# Reading a nanobody interface on a DUF3168 domain-containing protein

The nanobody covers a patch of β-strands and neighbouring loops on its target, a DUF3168 domain-containing protein. The strands present a mixture of hydrophobic, polar and positively charged side chains.

Target sequence: MNYQAIRAAYEAPIATACAALSPAVPVFFDNLAASTLTSTSEYVLVNISFGLTTETALKTDFDYVRGSIVCRVHTPKGKGSTRNQTIINAITGAFQTLNATPRAAGAGVYARVGQISGPTFDAPVDLPHYIGRFSCGFTATVYP

Starting nanobody (VHH) sequence: EVQLVESGGGLVQAGGSLRLSCVASGINLDNSFSAWYRQPPGNERDWVATILGDSPEYADSVKGRFTVSRDNAKNTLYLQMNSLEPEDTATYYCWDDESNIWGQGTLVTVSS

Backbone model:
């Protein structure tokens, strides 16, 4: 199972959509140190998790790999709600495009996402960050 | 299951120091955006500090006295509190952005 290829199929549309914003918005995936980011920065944190149900899909001529994507969009307080939602819309728009024309990122991967949960704006009070959170499940079809 | 467990609270005299710990299980705090909050008796929770990767930020009331850090090998978030004042008396909570959960809290009492 090529989890790097599956991961890339979801990461690339997010990164591309955020890079196309004006100004561009950096995206941080798992295991990335963000040493220069502060409450005055815009950025997106993305976690991709592979679920236990991934293993139950392995008995066909192709595999189903399932998981979840959680996106947390950070913008400065006082600048934030319209810009935060613009960034969210760019990412969810990229997911809509992915679902309409699912393409392999190479290695026989066809990527789709499920329904969007959120966005919610429920960061704890007094945090100097404005955080929009949304998530979705995914199913990837993998051909050998 | 995801859990955050705070510890290290207690009674300390003004001017003293304490180190709080928040041990995570079910998530990896490496690369996470995490925060310390505190709830003084009878008041709302107040933000104390955040850390993203190696980038900490602090509320003005604690700058220069408190230091947030993370030990990735132990999956633990720390709050080093120095030069404690009676106004620092509160229950201290950790929060993690990825899981959007809170710990149960640890009580710090600073006596004058």
């Amino acid at each position: 199972m090529n989890y790097q290829a599956i991961r890339a199929a979801y990461e690339a549309p997010i990164a591309t959509a955020c890079a196309a914003l004006s100004p561009a918005v950096p995206v941080f995936f798992d295991n990335l140190a963000a040493s220069t980011l502060t409450s005055t920065s815009e950025y997106v944190l993305v976690n991709i998790s592979f679920g236990l149900t991934t293993e139950t899909a392995l008995k066909t001529d192709f595999d189903y790999v399932r998981g979840s994507i959680v996106c947390r969009v950070h913008t400065p307080k006082g600048k934030g709600s319209t810009r935060n939602q613009t960034i969210i819309n760019a990412i969810t728009g990229a997911f809509q495009t992915l679902n309409a024309t699912p393409r392999a990122a190479g290695a026989g991967v066809y990527a789709r996402v499920g329904q969007i949960s959120g966005p919610t704006f429920d960061a704890p009070v007094d945090l100097p960050h404005y955080i929009g959170r949304f998530s979705c499940g995914f199913t990837a079809t993998v051909y050998p | 299951e995801v859990q955050l467990v705070e510890s290290g609270g207690g009674l300390v005299q003004a001017g003293g120091s304490l180190r709080l710990s928040c041990v995570a299980s079910g998530i990896n705090l490496d690369n996470s955006f995490s925060a310390w909050y505190r709830q003084p008796p009878g008041n709302e929770r107040d933000w104390v500090a955040t850390i993203l990767g190696d980038s900490p930020e602090y509320a003005d009331s604690v700058k220069g006295r408190f230091t947030v850090s993370r030990d990735n090998a132990k999956n633990t978030l720390y709050l080093q509190m120095n030069s404690l004042e009676p106004e620092d008396t509160a229950t201290y909570y950790c929060w993690d952005d990825e899981s959007n959960i809170w710990g149960q809290g640890t009580l710090v009492t600073v006596s004058s």

Numbering runs sequentially along each chain, without an antibody scheme. All structures and binding effects here are computed, so experiments could tell a different story. Each variant is built from, and compared with, the best design so far, called the working design.

## N31->G/E98->D

What happens when CDR1 loses a side chain and a CDR3 acid is shortened?

Prediction: The pair is harmful. Binder N31 packs against target N31 and L32 and hydrogen-bonds to the L32 backbone, whereas glycine only grazes target R72. Binder D98 gains a salt bridge to R72 but gives up packing on target N47. Either mutation could be responsible, and neither is kept.

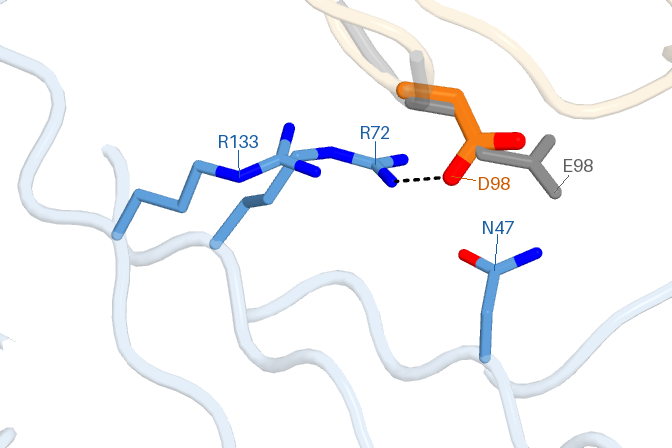
E98->D near target N47, R72 and R133, with the old side chain gray, the new one orange and target residues blue. Dashes in these pictures mark polar contacts in a single prediction; the text goes by what most predictions agree on, which may be fewer bonds.

## F33->V

How does a small branched side chain fare in place of this CDR1 ring?

Prediction: Valine is helpful. Phenylalanine packs against target H74, L127, H129 and I131, while valine retains only H74. Binder D30 gains a backbone hydrogen bond with target L32, but other contacts disappear, so the improvement has no clear explanation. V33 enters the working design.

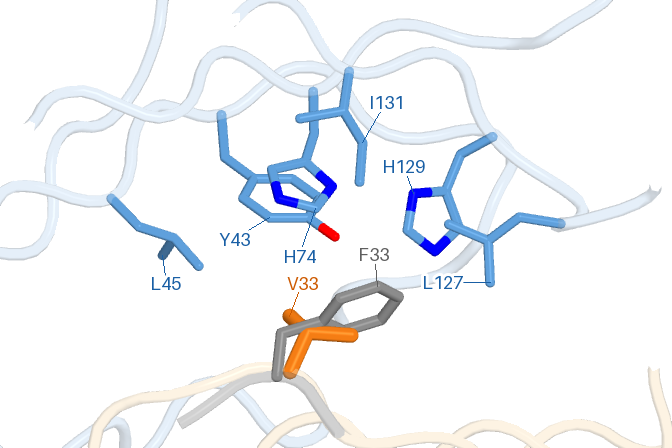
F33->V beside target Y43, H74, L127, H129 and I131.

## D97->Y

Can tyrosine replace this CDR3 aspartate?

Prediction: The swap is very harmful, and no reliable binding arrangement emerges. Binder D97 forms a salt bridge with target R72 and hydrogen-bonds to H74, while its backbone bonds to R133. A bulky neutral ring probably suits this positively charged site poorly. D97 stays.

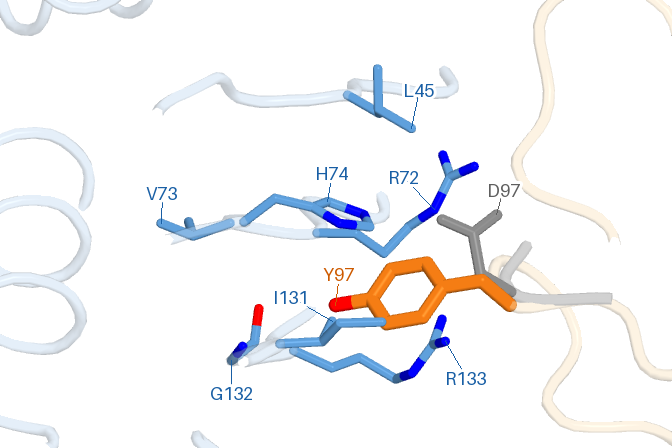
D97->Y overlaid on the earlier pose, near target R72, H74 and R133.

## E57->L

What follows from making this CDR2 glutamate hydrophobic?

Prediction: Leucine proves strongly harmful, leaving the binder's placement uncertain. Binder E57 hydrogen-bonds to both the side chain and backbone of target S39. Leucine's side chain can form neither bond, which may explain the loss. E57 stays.

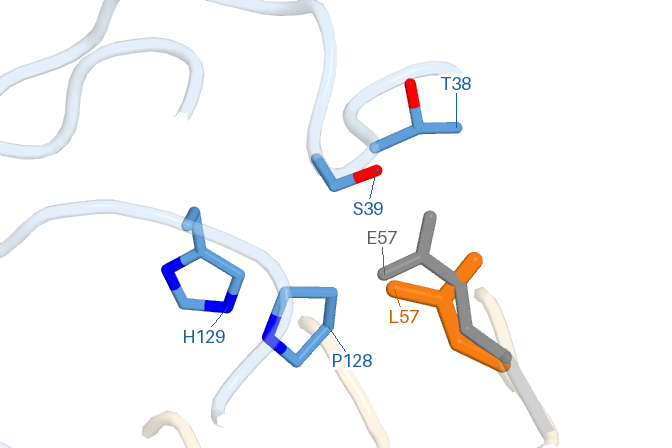
E57->L overlaid on the earlier pose, near target T38, S39 and H129.

## D97->K

What does reversing the charge at binder position 97 do?

Prediction: It is severely harmful, with no dependable model of the complex. Lysine would put a positive charge where aspartate pairs with target R72, close to R133, so repulsion is a likely cause. It is rejected.

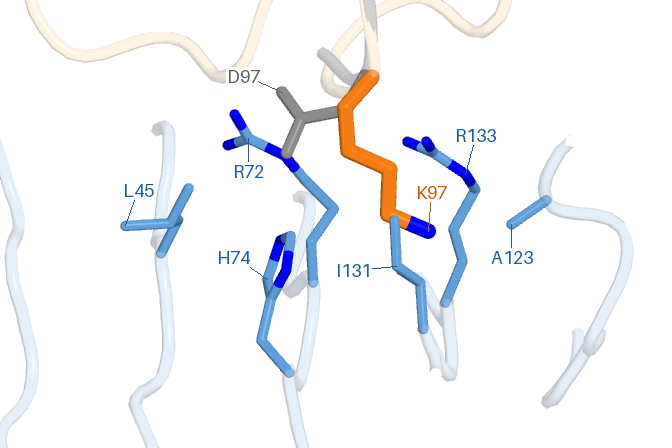
D97->K overlaid on the earlier pose, near target R72, H74 and R133.

## W95->I

Can an aliphatic side chain stand in for this CDR3 tryptophan?

Prediction: Isoleucine is highly harmful, and the model cannot settle on a docking position. Binder W95 lies against P124 and L127 in a target loop. Isoleucine is also hydrophobic, but probably too small to cover the same surface. W95 stays.

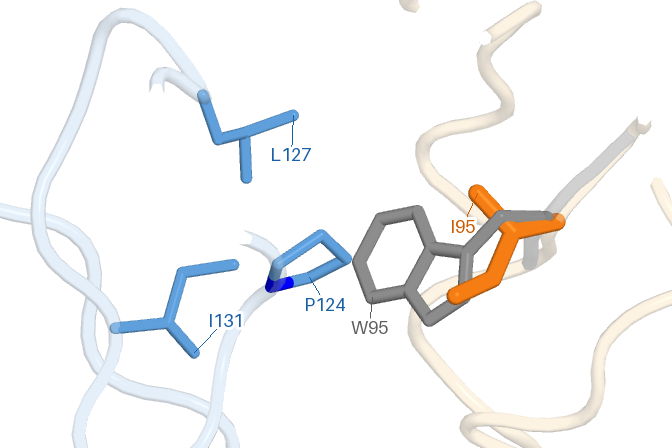
W95->I overlaid on the earlier pose, near target P124, L127 and I131.

## D30->Y

What if this CDR1 acid becomes aromatic?

Prediction: The mutation is harmless, with no real gain. Binder D30 bonds to target L32 backbone to backbone, whereas tyrosine only brushes target D30, L32 and A33. Binder D97 gains a salt bridge to target R133, perhaps offsetting the lost bond. The working design is unchanged.

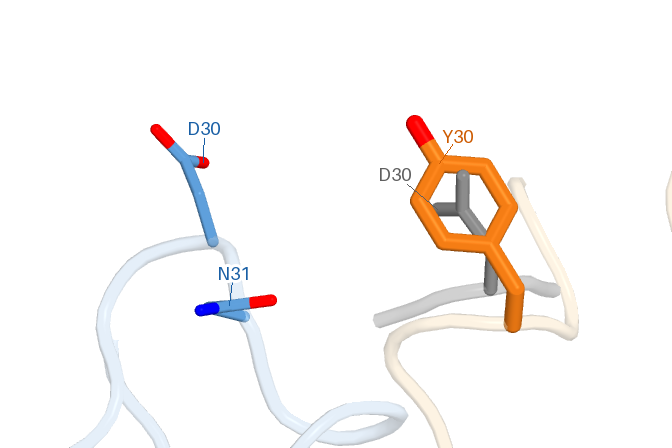
Binder D30->Y beside target D30 and N31.

## S32->N/S99->A

What comes of replacing a serine in CDR1 and another in CDR3?

Prediction: Together the mutations are harmful. Binder S32 only skims target L32 and R72, while asparagine hydrogen-bonds to R72. However, the bonds from binder D30 to target L32 and from binder E98 to target N47 disappear. Binder position 99 has no lasting contact either way, though an indirect effect remains possible. Both serines stay.

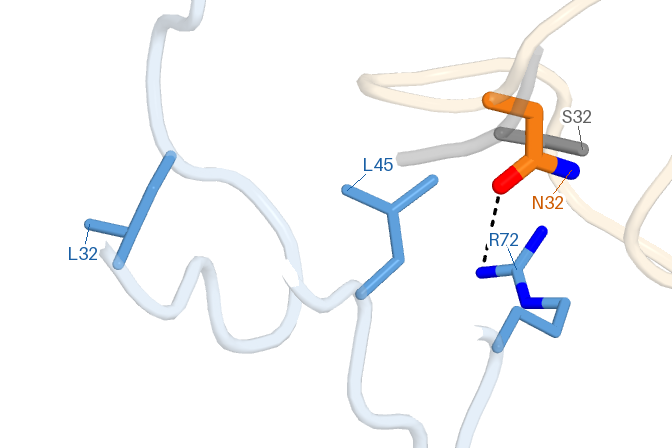
S32->N beside target L32, L45 and R72.

## D97->S

Is a small, neutral, polar residue enough at binder position 97?

Prediction: Serine is very harmful and yields no trustworthy complex. It can hydrogen-bond but cannot replace the salt bridge to target R72. Since crowding is unlikely with so small a residue, the missing charge seems the better explanation. Aspartate remains.

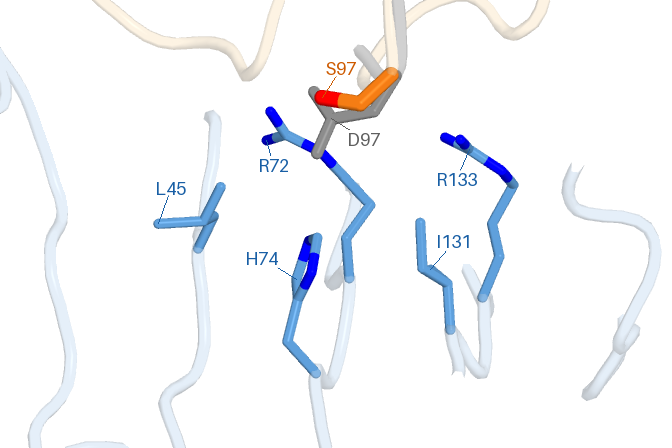
D97->S overlaid on the earlier pose, near target R72, H74 and R133.

## S55->T/D97->E

How does the binder respond to an extra methyl in CDR2 and a longer acid in CDR3?

Prediction: The combination is harmless, performing about as well as the working design. Binder T55 preserves serine's hydrogen bond to the target L37 backbone. Binder E97 keeps the bonds to target R72, H74 and R133 and adds packing that includes I131, although binder V33 loses contact with H74. Retaining the negative charge probably explains the tolerance. Neither mutation is adopted.

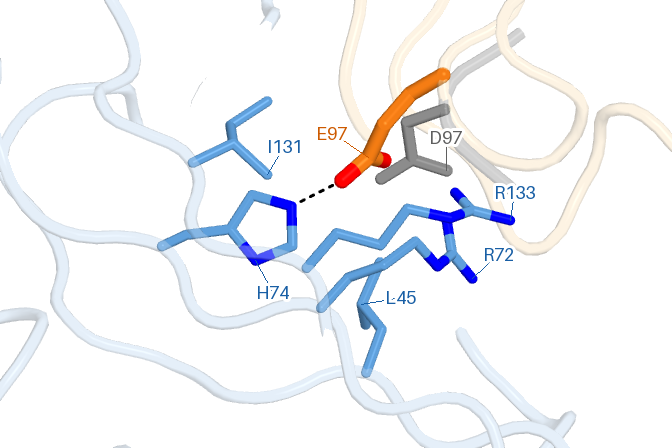
D97->E beside target R72, H74, I131 and R133.

## L52->H

What is the effect of histidine at this CDR2 position?

Prediction: Histidine is strongly harmful, and the binding geometry becomes uncertain. Binder L52 packs against target Y43, and a polar, rigid ring may fit that hydrophobic contact badly. It is not kept.

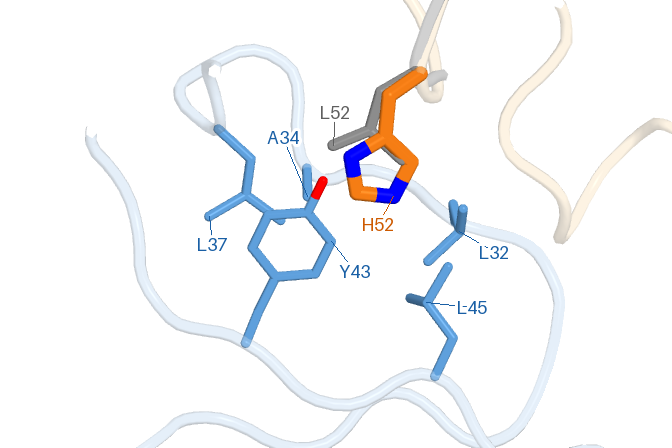
L52->H overlaid on the earlier pose, near target L37, Y43 and L45.

## L52->I/D97->L

How do branched hydrophobic residues fare at these CDR2 and CDR3 positions?

Prediction: The pair is severely harmful, giving no credible docked structure. Leucine at binder position 97 cannot form aspartate's salt bridge to target R72, which could account for the whole loss. Whether binder I52 suits target Y43 therefore remains unknown. Both are dropped.

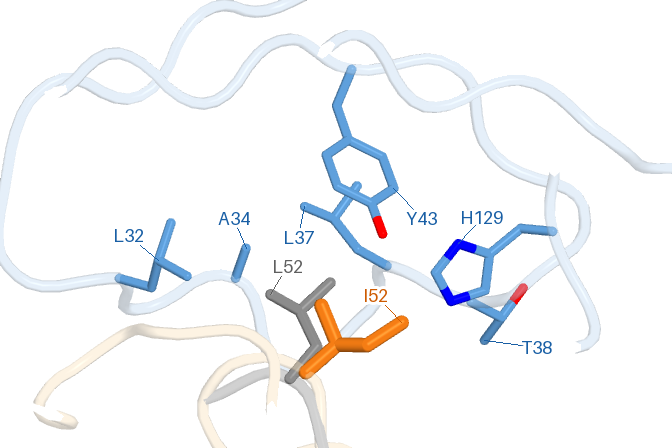
L52->I overlaid on the earlier pose, near target L32, L37 and Y43.

## N31->D

What happens when this CDR1 amide becomes an acid?

Prediction: The effect is very harmful. Like asparagine, binder D31 packs against target D30, and it adds a hydrogen bond to the target N31 backbone. But it also brings two negative charges together, a plausible penalty, and binder V33 loses its packing on target H74. Binder N31 stays.

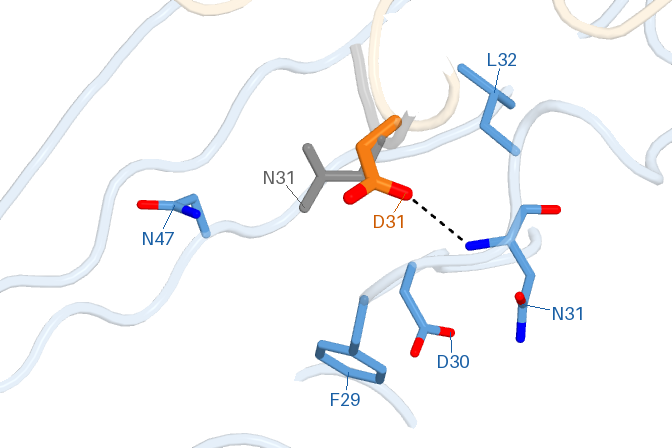
Binder N31->D beside target F29, D30, N31 and L32.

## E57->R

Can arginine take over from glutamate in CDR2?

Prediction: Arginine is highly harmful, with no convincing placement on the target. It is long and polar, but its side chain donates hydrogen bonds where glutamate accepts them. Together with the leucine result, this suggests that target S39 favors an acceptor. E57 remains.

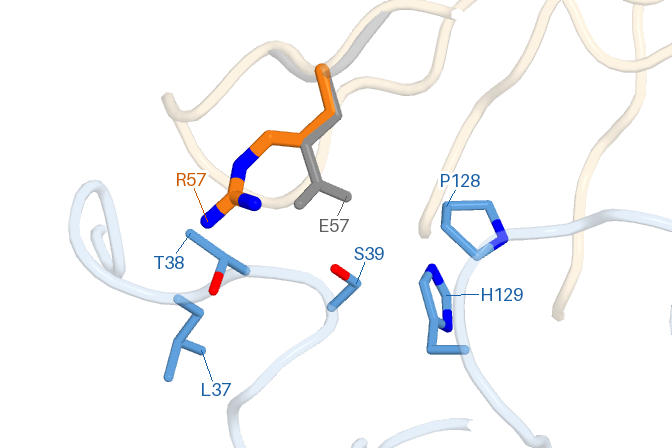
E57->R overlaid on the earlier pose, near target S39, P128 and H129.

## D30->R/L52->V

What results from a charge reversal in CDR1 and a shorter side chain in CDR2?

Prediction: This pairing is helpful. At binder position 30, the backbone hydrogen bond shifts from target L32 to A33. Binder V52 keeps leucine's contact with target Y43 and adds L37, suggesting a snug hydrophobic fit. Binder D97 also gains a salt bridge to target R133. Neither mutation can be credited alone, and both join the working design.

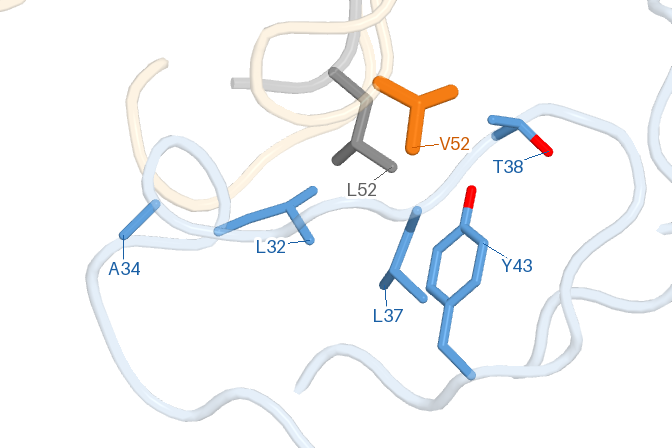
L52->V beside target A34, L37 and Y43.

## V33->Y

What does a ring bearing a hydroxyl do at this CDR1 position?

Prediction: Tyrosine is helpful. Valine now touches target Y43 and H74; tyrosine keeps both, extends to L127, H129 and I131, and hydrogen-bonds to H129. A few bonds elsewhere are lost, including the salt bridge from binder D97 to target R133. Because valine earlier beat phenylalanine, bulk alone is an unlikely explanation. The hydroxyl may matter, although the two rings sit in different sequence backgrounds. Y33 is carried forward.

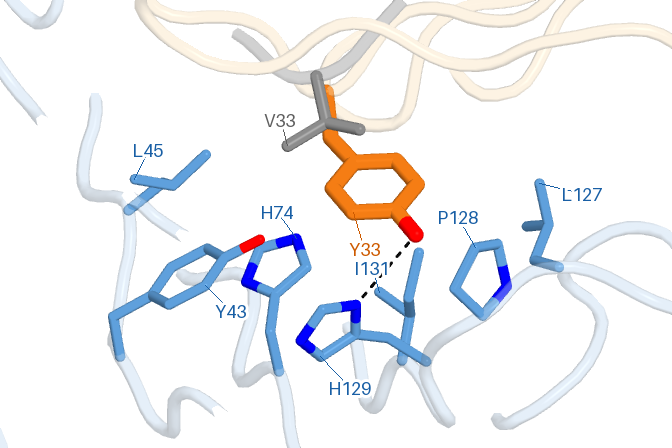
V33->Y beside target Y43, H74, L127, H129 and I131.

## S32->D

How does an acid fare in place of this CDR1 serine?

Prediction: Aspartate is strongly harmful. It turns serine's glancing contact with target R72 into a salt bridge, but binder N31 loses its backbone bond to R72 and binder E98 loses its bond to target N47. As with the asparagine variant, engaging R72 from here may disturb neighbouring bonds. S32 stays.

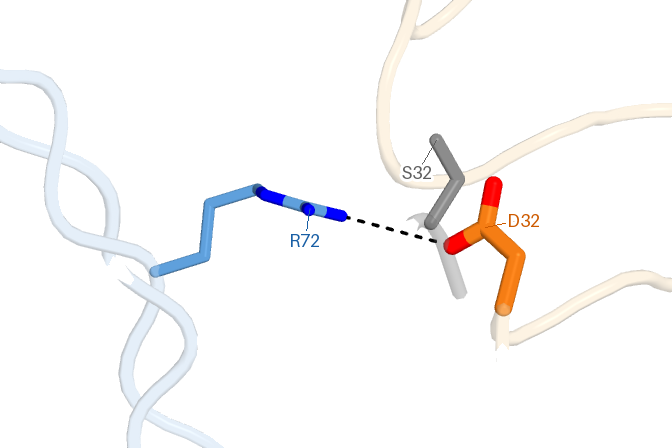
S32->D beside target R72.

## D97->Y with R30, Y33 and V52

What does tyrosine at binder position 97 do in this updated background?

Prediction: It is again very harmful, and no reliable complex forms in the model. Aspartate still pairs with target R72 and bonds to H74 and R133. The mutations elsewhere apparently cannot make up for losing the acid, so D97 stays.

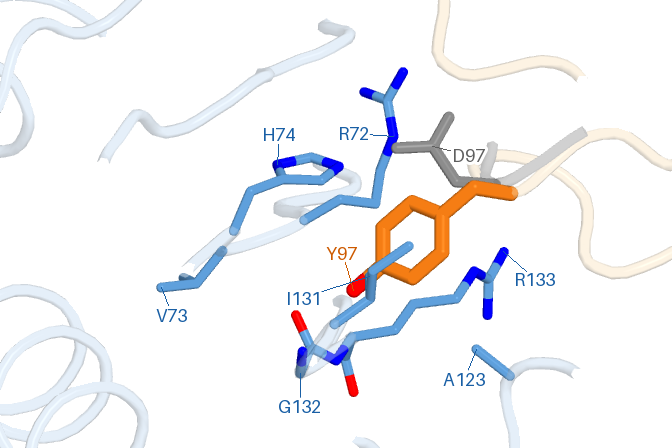
D97->Y overlaid on the earlier pose, near target R72, H74, I131 and R133.

## The resulting design

The best design overall carries D30->R/F33->Y/L52->V. It is predicted to be far better than the starting nanobody, and its interface is modelled with confidence.

Final sequence: EVQLVESGGGLVQAGGSLRLSCVASGINLRNSYSAWYRQPPGNERDWVATIVGDSPEYADSVKGRFTVSRDNAKNTLYLQMNSLEPEDTATYYCWDDESNIWGQGTLVTVSS

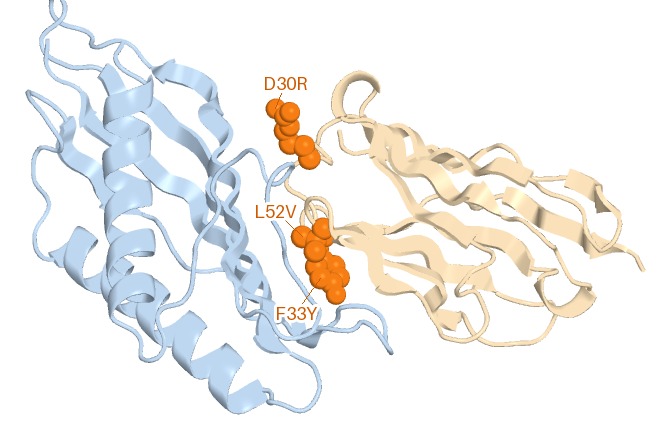
The whole final complex, with the target pale blue, the binder pale orange and side chains that differ from the start shown as orange spheres.

## What this target wants from a binder

The predictions favor an acid at binder position 97, facing target R72 and H74. Aspartate serves well and glutamate appears tolerated, while every neutral or positive replacement tried fares badly. Binder E98 adds contacts with target R72 and N47, and E57 supplies a hydrogen-bond acceptor for target S39.

For packing, they favor W95 against the target's P124–L127 loop and Y33 across target Y43, H74, H129 and I131. A compact hydrophobic residue suits binder position 52 beside target L37 and Y43, although valine's benefit is seen only together with R30. Binder position 30, which bonds through its backbone, appears permissive.

The predictions argue against acids at binder positions 31 and 32, histidine at 52, leucine or arginine at 57, and isoleucine at 95. An added salt bridge or hydrogen bond is no guarantee of better modelled binding, especially when it displaces existing bonds around target R72 and N47.